# Shaping a nanobody against a Gulosibacter YraN family protein

The surface this nanobody covers on its target, a YraN family protein from Gulosibacter, is a helix face with a neighbouring strand and loops, mixing hydrophobic side chains with arginines and acids. All structures and outcomes here are computed, not measured.

Target sequence: MNQRIALGRRGEDLALAYLEDANYEILDRNWRCRAGEIDIIARDARYLICVEVRTRSGIGFGDPLESLTTEKLARMRDLALAWRGEHPEFSGLLRLDAIGVLLTRGGEPQLRHIVGIGARN

Starting nanobody: QVKLQESGGGLVQPGESLTLSCAVSVRISDMDGVGWYRQAPGKQREMVASIFSGGLILYLDSVKGRFTVSRDNTKNTVKLQMNSLKPEDTAIYYCNAAYWSDTSDPQYWGQGTQVTVSS

Here is the predicted structure of the unmutated complex.
Amino acid sequence: MNQRIALGRRGEDLALAYLEDANYEILDRNWRCRAGEIDIIARDARYLICVEVRTRSGIGFGDPLESLTTEKLARMRDLALAWRGEHPEFSGLLRLDAIGVLLTRGGEPQLRHIVGIGARN
Amino acid sequence: QVKLQESGGGLVQPGESLTLSCAVSVRISDMDGVGWYRQAPGKQREMVASIFSGGLILYLDSVKGRFTVSRDNTKNTVKLQMNSLKPEDTAIYYCNAAYWSDTSDPQYWGQGTQVTVSS
Repeated sequence: MNQRIALGRRGEDLALAYLEDANYEILDRNWRCRAGEIDIIARDARYLICVEVRTRSGIGFGDPLESLTTEKLARMRDLALAWRGEHPEFSGLLRLDAIGVLLTRGGEPQLRHIVGIGARN
Repeated sequence: QVKLQESGGGLVQPGESLTLSCAVSVRISDMDGVGWYRQAPGKQREMVASIFSGGLILYLDSVKGRFTVSRDNTKNTVKLQMNSLKPEDTAIYYCNAAYWSDTSDPQYWGQGTQVTVSS
């Protein structure tokens, strides 16, 4: 398996476990269409949540989440709307979240969960 | 309340064309997504073609190149041009309009219009 693919998959598995431990319900993962992918789709009592997972190994160049651009957030919103349209059985407010995963050599992974990224008020 | 009204469905032969139209009771330029979904008996509802405010236009793989979605913000309509129709395109076609909101109902559906392509 490609090292970058293995790193990303490990980060996604850690994010999934964190969300389950925090009592989110996982609805889908790695949902794909031609235009892109949603890493995790989850919900709580009020929200249907699309989660972007970013993984890095080692500490050096700042936050795993620094690359979330306005264009990426707009794309994530479009994909979330597409997923919701195909699942009319789910209701609730839409939300985007990000989880940054830092894998350290010999240490415990570090996760940072950012709730409600890129709101379009 | 937002209302969506589909028109243009019917019975056609394979290879023929139809144009579906959806009249929306509010400004569609305020919507974050508008488009068309379909549901055949015993199957899940699937997106056919949608336009999103982030710039994304999506088509179901099996209709790409045959169907074209468009919107007219002046007339508040969403259209689906359906060319080279096949029996597997037979379904009820639903108009959908949605927006990203943390305070209100995020999406609306029309009642649907039947498209039947004879086999």

Numbering runs sequentially along each chain, without an antibody scheme. Each candidate is built on the running best and compared with it.

## Ser53→Ala, Asp102→Leu

This pair appears to boost predicted binding. In CDR3, Asp102 only grazes target Leu93, whereas leucine rests against target Tyr47 and Arg95 and makes a backbone hydrogen bond with Tyr47. That plausibly outweighs the hydrogen bond to target Arg120 that CDR2 loses with Ser53. Both replacements carry forward.

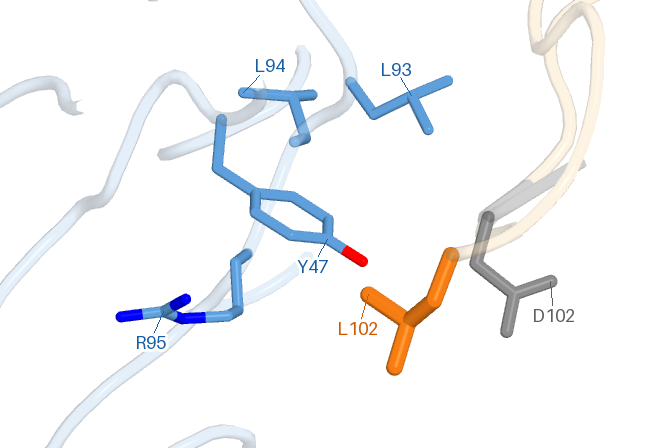
Asp102→Leu near target Tyr47, Leu93 and Arg95, with the old side chain gray, the new one orange and target residues blue. Here and below, any dashes link polar atoms that lie close in one sampled model; some don't hold up in repeat predictions, and the text doesn't count them.

## Phe52→Tyr, Gly54→Asn, Gln107→Asn

Predicted affinity falls sharply, and the model cannot place the binder reliably. In the running best, CDR2's Phe52 lies against target Asp78, Leu81 and Ala82, Gly54 makes a backbone hydrogen bond with Asp78, and CDR3's Gln107 touches target Arg84. Extra polar bulk may crowd the helix.

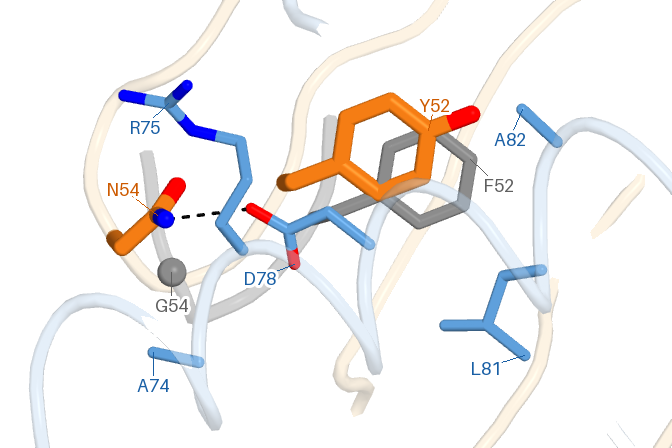
Phe52→Tyr and Gly54→Asn near target Asp78, Leu81 and Ala82.

## Gly33→Gln, Trp100→Thr, Thr103→Glu

Were the binder to take on these three, predicted binding would improve. CDR3's Trp100 spreads across target Arg77, Leu81 and their neighbours; threonine keeps only the Leu94 contact but adds a backbone hydrogen bond with target Arg120. Gln33 in CDR1 and Glu103 in CDR3 merely brush the target. The contacts don't readily explain the gain, but all three carry forward.

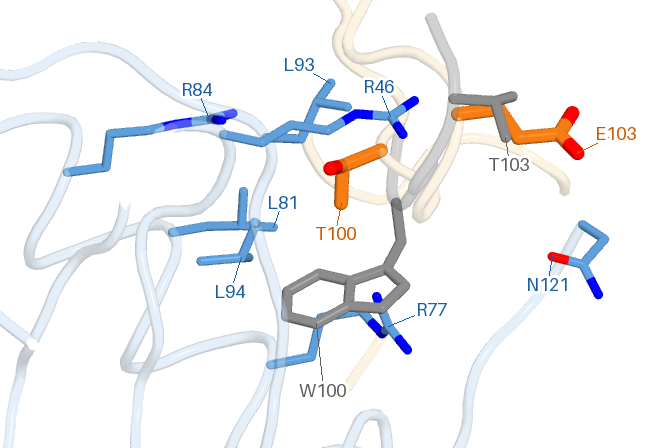
Trp100→Thr and Thr103→Glu near target Arg46, Arg77, Leu81 and Leu94.

## Gln33→Ile, Asp105→Glu

Under these replacements, modelled affinity holds about steady. Ile33 adds hydrophobic contact with target Leu81. Glu105 in CDR3 keeps the salt bridge to target Arg84 and reaches Leu93 and the Leu94 backbone. Possibly offsetting this, framework Asp61 loses its salt bridge to target Arg34, and binder Thr100 leaves Leu94. Neither is kept.

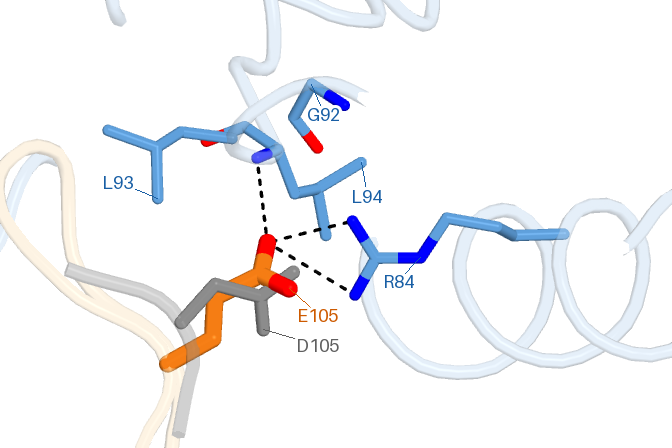
Asp105→Glu near target Arg84, Leu93 and Leu94.

## Leu58→Lys, Asp105→Glu

This variant reduces predicted binding. CDR2's Leu58 hardly reaches target Ala82, while lysine forms a salt bridge with target Glu86. Glu105 still pairs with target Arg84, but the binder's Asp61 and Thr100 lose the same contacts as before. A new charge pair need not bring a net gain.

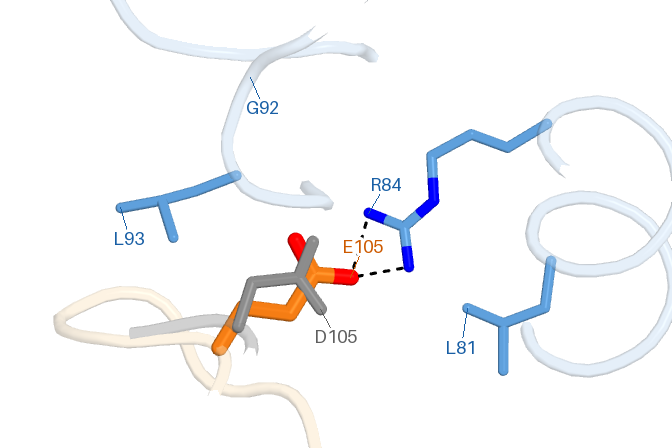
Asp105→Glu near target Leu81, Arg84 and Leu93.

## Gly55→Asn, Ser101→Thr, Leu102→Phe

The prediction is a large affinity loss, with no dependable binding mode. Binder Gly55 normally makes a backbone hydrogen bond with target Asp78, Ser101 is peripheral, and Leu102 fits against target Tyr47, Arg95 and Ala119. Either the CDR2 turn or the leucine's site could be short of room.

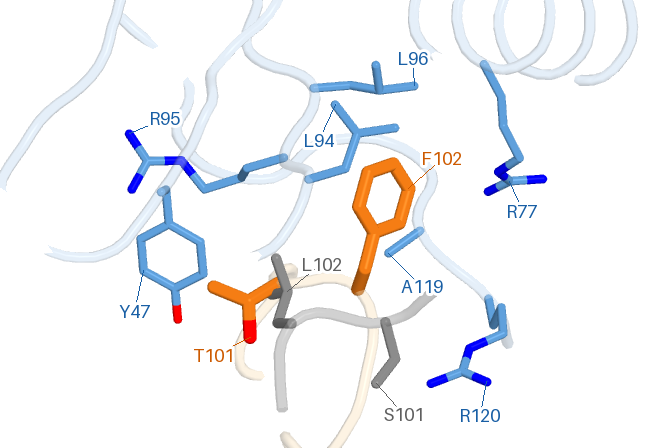
Leu102→Phe and Ser101→Thr near target Tyr47, Arg95 and Ala119.

## Leu56→Arg, Ser101→Tyr, Leu102→Trp

These appear to compromise modelled binding. The binder shifts: Arg56 forms a salt bridge with target Asp78, but the backbone hydrogen bonds from positions 54 and 56 to that residue go. Tyr101 gains a backbone bond with target Arg120, while Trp102 leaves the Tyr47 site for target Asn121. Binder Asp32 swaps target Arg120 for Arg77. The new contacts seemingly fail to repay the old.

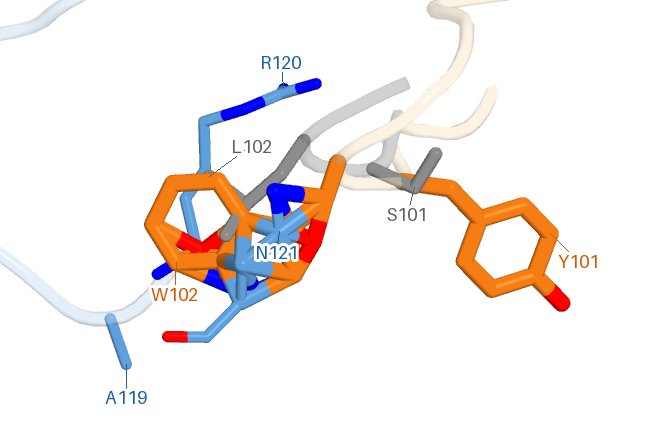
Leu102→Trp and Ser101→Tyr near target Ala119, Arg120 and Asn121, with the old binder laid onto the new pose.

## Phe52→Arg, Gly54→Gln, Leu56→Phe

Predicted affinity is far lower. The binder docks differently, and all three CDR2 positions abandon target Asp78. Arg52 sits by target Arg84, an unfavourable pairing of like charges; Gln54 bonds to the target's Gly85 backbone, and Phe56 meets its Pro88 and Glu89.

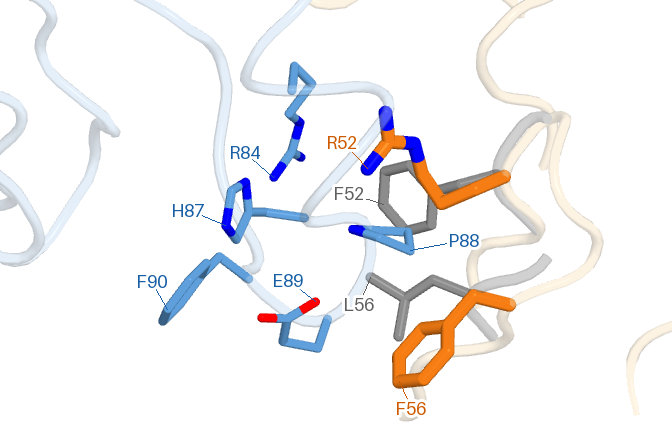
Phe52→Arg and Leu56→Phe near target Arg84, Pro88 and Glu89, with the old binder laid onto the new pose.

## Leu58→Lys, Glu103→Val, Gln107→Asp

With these, the binder would be expected to bind much more weakly. No trustworthy complex emerges. All three original side chains touch the target only lightly, so their contacts don't explain the drop.

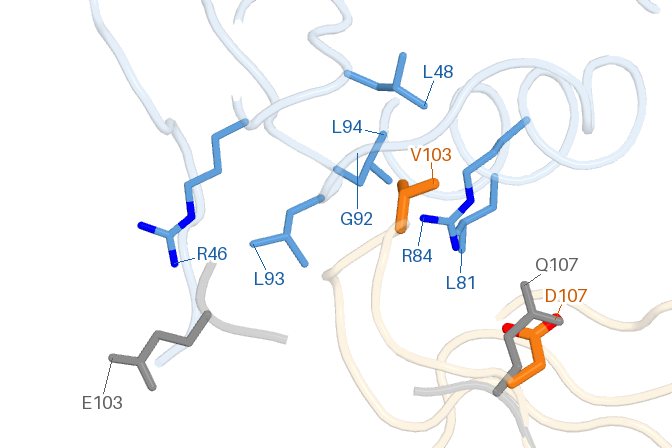
Glu103→Val and Gln107→Asp near target Arg46, Arg84 and Leu93, with the variant laid onto the earlier pose.

## Gly54→Phe, Leu102→Asn, Asp105→Asn

Under this trio, computed affinity goes down steeply and the binder's position becomes uncertain. Phe54 adds a ring beside target Asp78, Asn102 puts a polar group where leucine meets target Tyr47, and Asn105 removes the charge facing target Arg84. Any could be responsible.

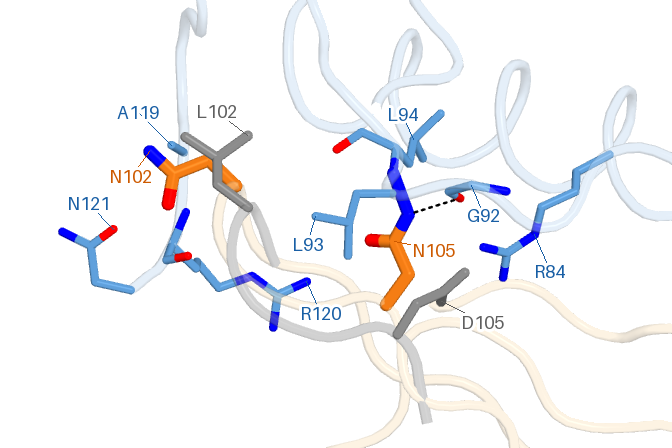
Leu102→Asn and Asp105→Asn near target Arg84, Leu93 and Ala119.

## Asp32→Glu, Phe52→Leu, Ala53→Pro

This variant greatly reduces predicted binding, leaving no convincing arrangement. Glu32 lengthens the CDR1 acid that pairs with target Arg120, and Leu52 removes the ring covering target Leu81 and Ala82. Proline at the lightly contacting position 53 may also distort the CDR2 backbone.

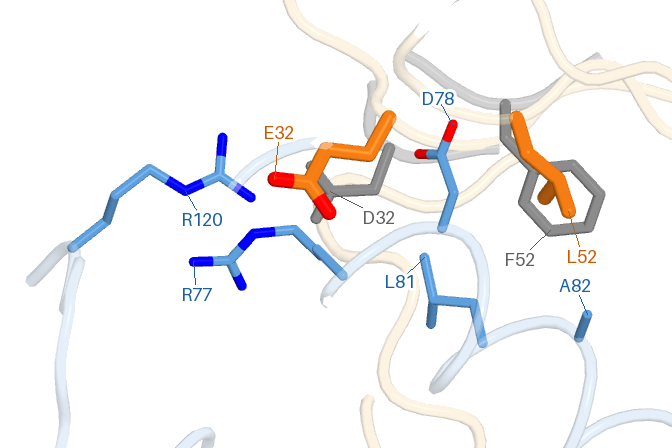
Phe52→Leu and Asp32→Glu near target Leu81, Ala82 and Arg120, with the variant laid onto the earlier pose.

## Ala53→Val, Gly54→Ala, Tyr99→Ile

The prediction is an affinity loss. Val53 and Ala54 both make backbone hydrogen bonds with target Asp78, Ala54 also meets target Ala74 and Arg75, and CDR3's Ile99 touches target Arg120 as tyrosine does. However, binder Thr100 loses its bond with Arg120, and binder Asp61 its salt bridge. A snugger CDR2 may cost contacts elsewhere.

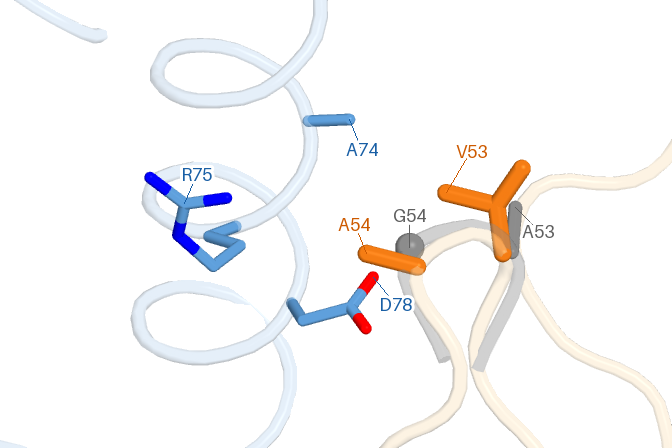
Gly54→Ala and Ala53→Val near target Ala74, Arg75 and Asp78.

## Gly54→Arg, Leu102→Ile

This pair appears to compromise predicted binding severely, and the model finds no reliable placement. Arginine could in principle pair with target Asp78, but may not fit where glycine sits. Isoleucine branches closer to the backbone than leucine and could fit differently against target Tyr47. The effects can't be separated.

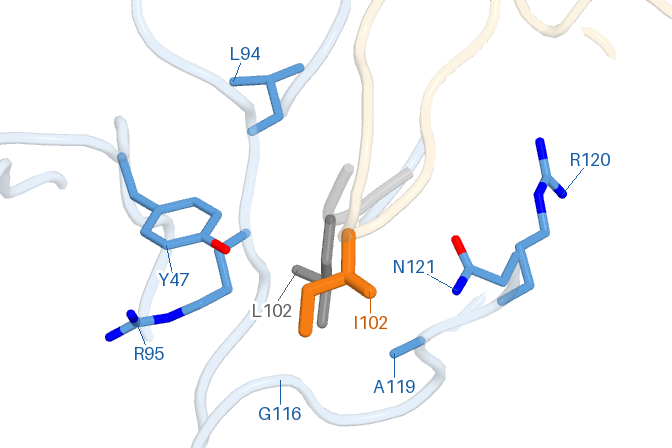
Leu102→Ile near target Tyr47, Arg95 and Ala119.

## Phe52→Glu, Tyr99→Asp, Asp105→Asn

Predicted affinity is far lower, without a credible complex. Glu52 swaps a hydrophobic ring for a negative charge beside target Asp78, Asp99 removes the ring lying against target Arg120, and Asn105 cannot form the salt bridge to target Arg84. Each is a plausible cost.

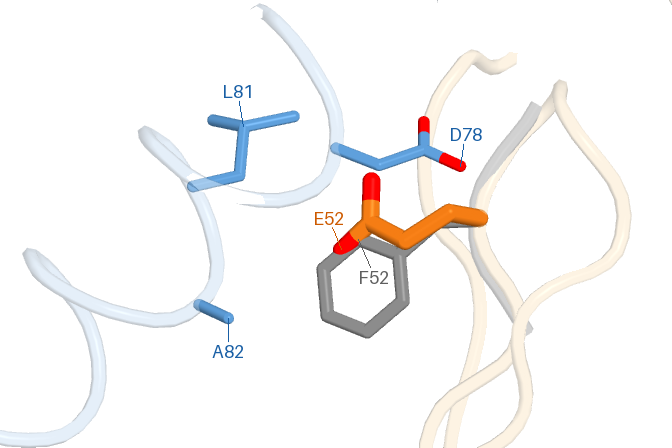
Phe52→Glu near target Asp78, Leu81 and Ala82, with the variant laid onto the earlier pose.

## Gln33→Ile, Leu58→Lys, Ala98→Leu

Were the binder to adopt these, modelled binding would improve. Ile33 settles against target Leu81, Lys58 pairs with target Glu86, and CDR3's Leu98 just reaches Leu81 and Arg84, where alanine makes no lasting contact. Binder Asp61, Leu56 and Thr100 give up contacts with target Arg34, Ala35 and Leu94, respectively. Ile33 and Lys58 appear in earlier candidates without a gain, so Leu98, the combination, or retaining Asp105 may matter. All three carry forward.

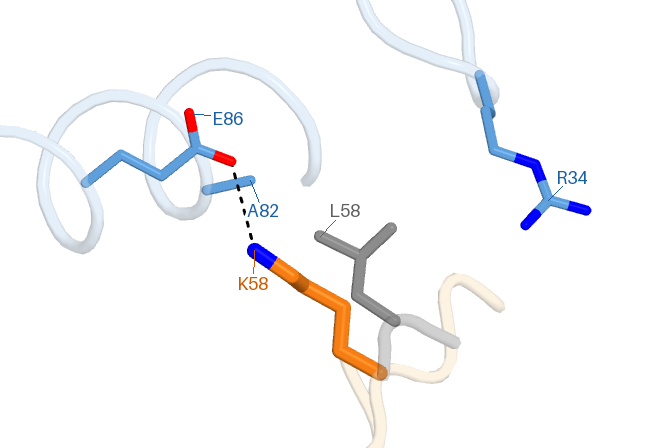
Leu58→Lys near target Arg34, Ala82 and Glu86.

## Asp105→Glu, Gln107→Asp

Under this pair, predicted affinity is essentially unchanged. Glu105 preserves the salt bridge to target Arg84 but lets go of Leu93, while binder Thr100 regains target Leu94. Position 107 has no persistent contact either way. Neither replacement is kept.

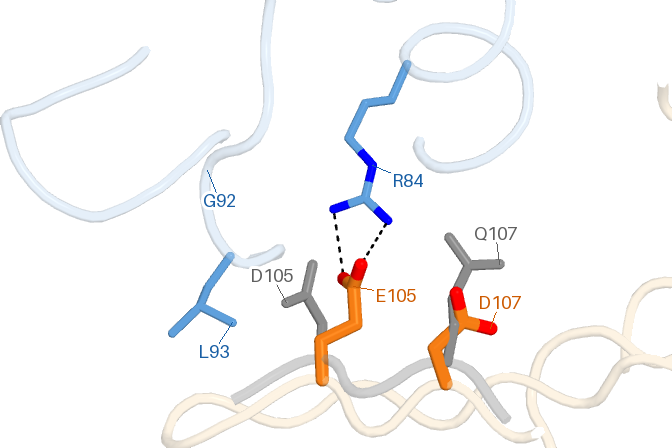
Asp105→Glu and Gln107→Asp near target Arg84, Gly92 and Leu93.

## The final design and what this target favors

The overall best carries Gly33→Ile, Ser53→Ala, Leu58→Lys, Ala98→Leu, Trp100→Thr, Asp102→Leu and Thr103→Glu. It is predicted to bind far better than the start, with a confidently modelled interface.

Final nanobody: QVKLQESGGGLVQPGESLTLSCAVSVRISDMDIVGWYRQAPGKQREMVASIFAGGLIKYLDSVKGRFTVSRDNTKNTVKLQMNSLKPEDTAIYYCNALYTSLESDPQYWGQGTQVTVSS

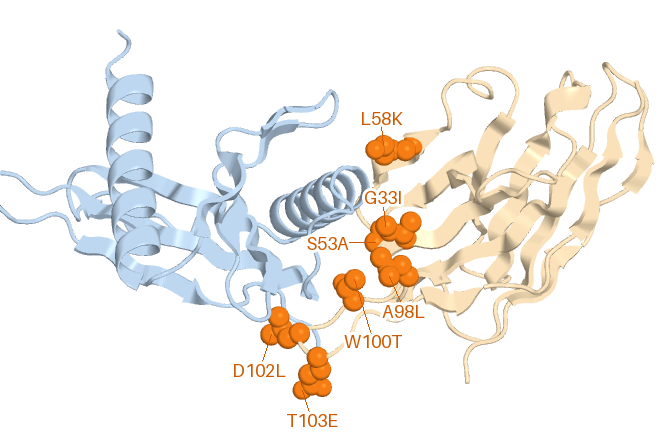
The whole final complex, with the target pale blue, the binder pale orange and side chains that differ from the start as orange spheres.

The predictions favor hydrophobic cover for target Leu81, supplied by binder Phe52 and Ile33, and a compact CDR2 turn whose Gly54, Gly55 and Leu56 make backbone hydrogen bonds with target Asp78. In CDR3, they favor Leu102 against target Tyr47, Arg95 and Ala119, and Tyr99 against target Arg120.

Complementary charges complete the modelled interface: binder Asp32 with target Arg120, binder Lys58 with target Glu86, and an acid at binder position 105 with target Arg84, where glutamate offers no evident advantage over aspartate.

The predictions argue against replacing binder Phe52 or Leu102, enlarging the CDR2 glycines, or neutralizing Asp105. Every candidate that does so fares worse, though each carries other replacements, so no single position is proven responsible.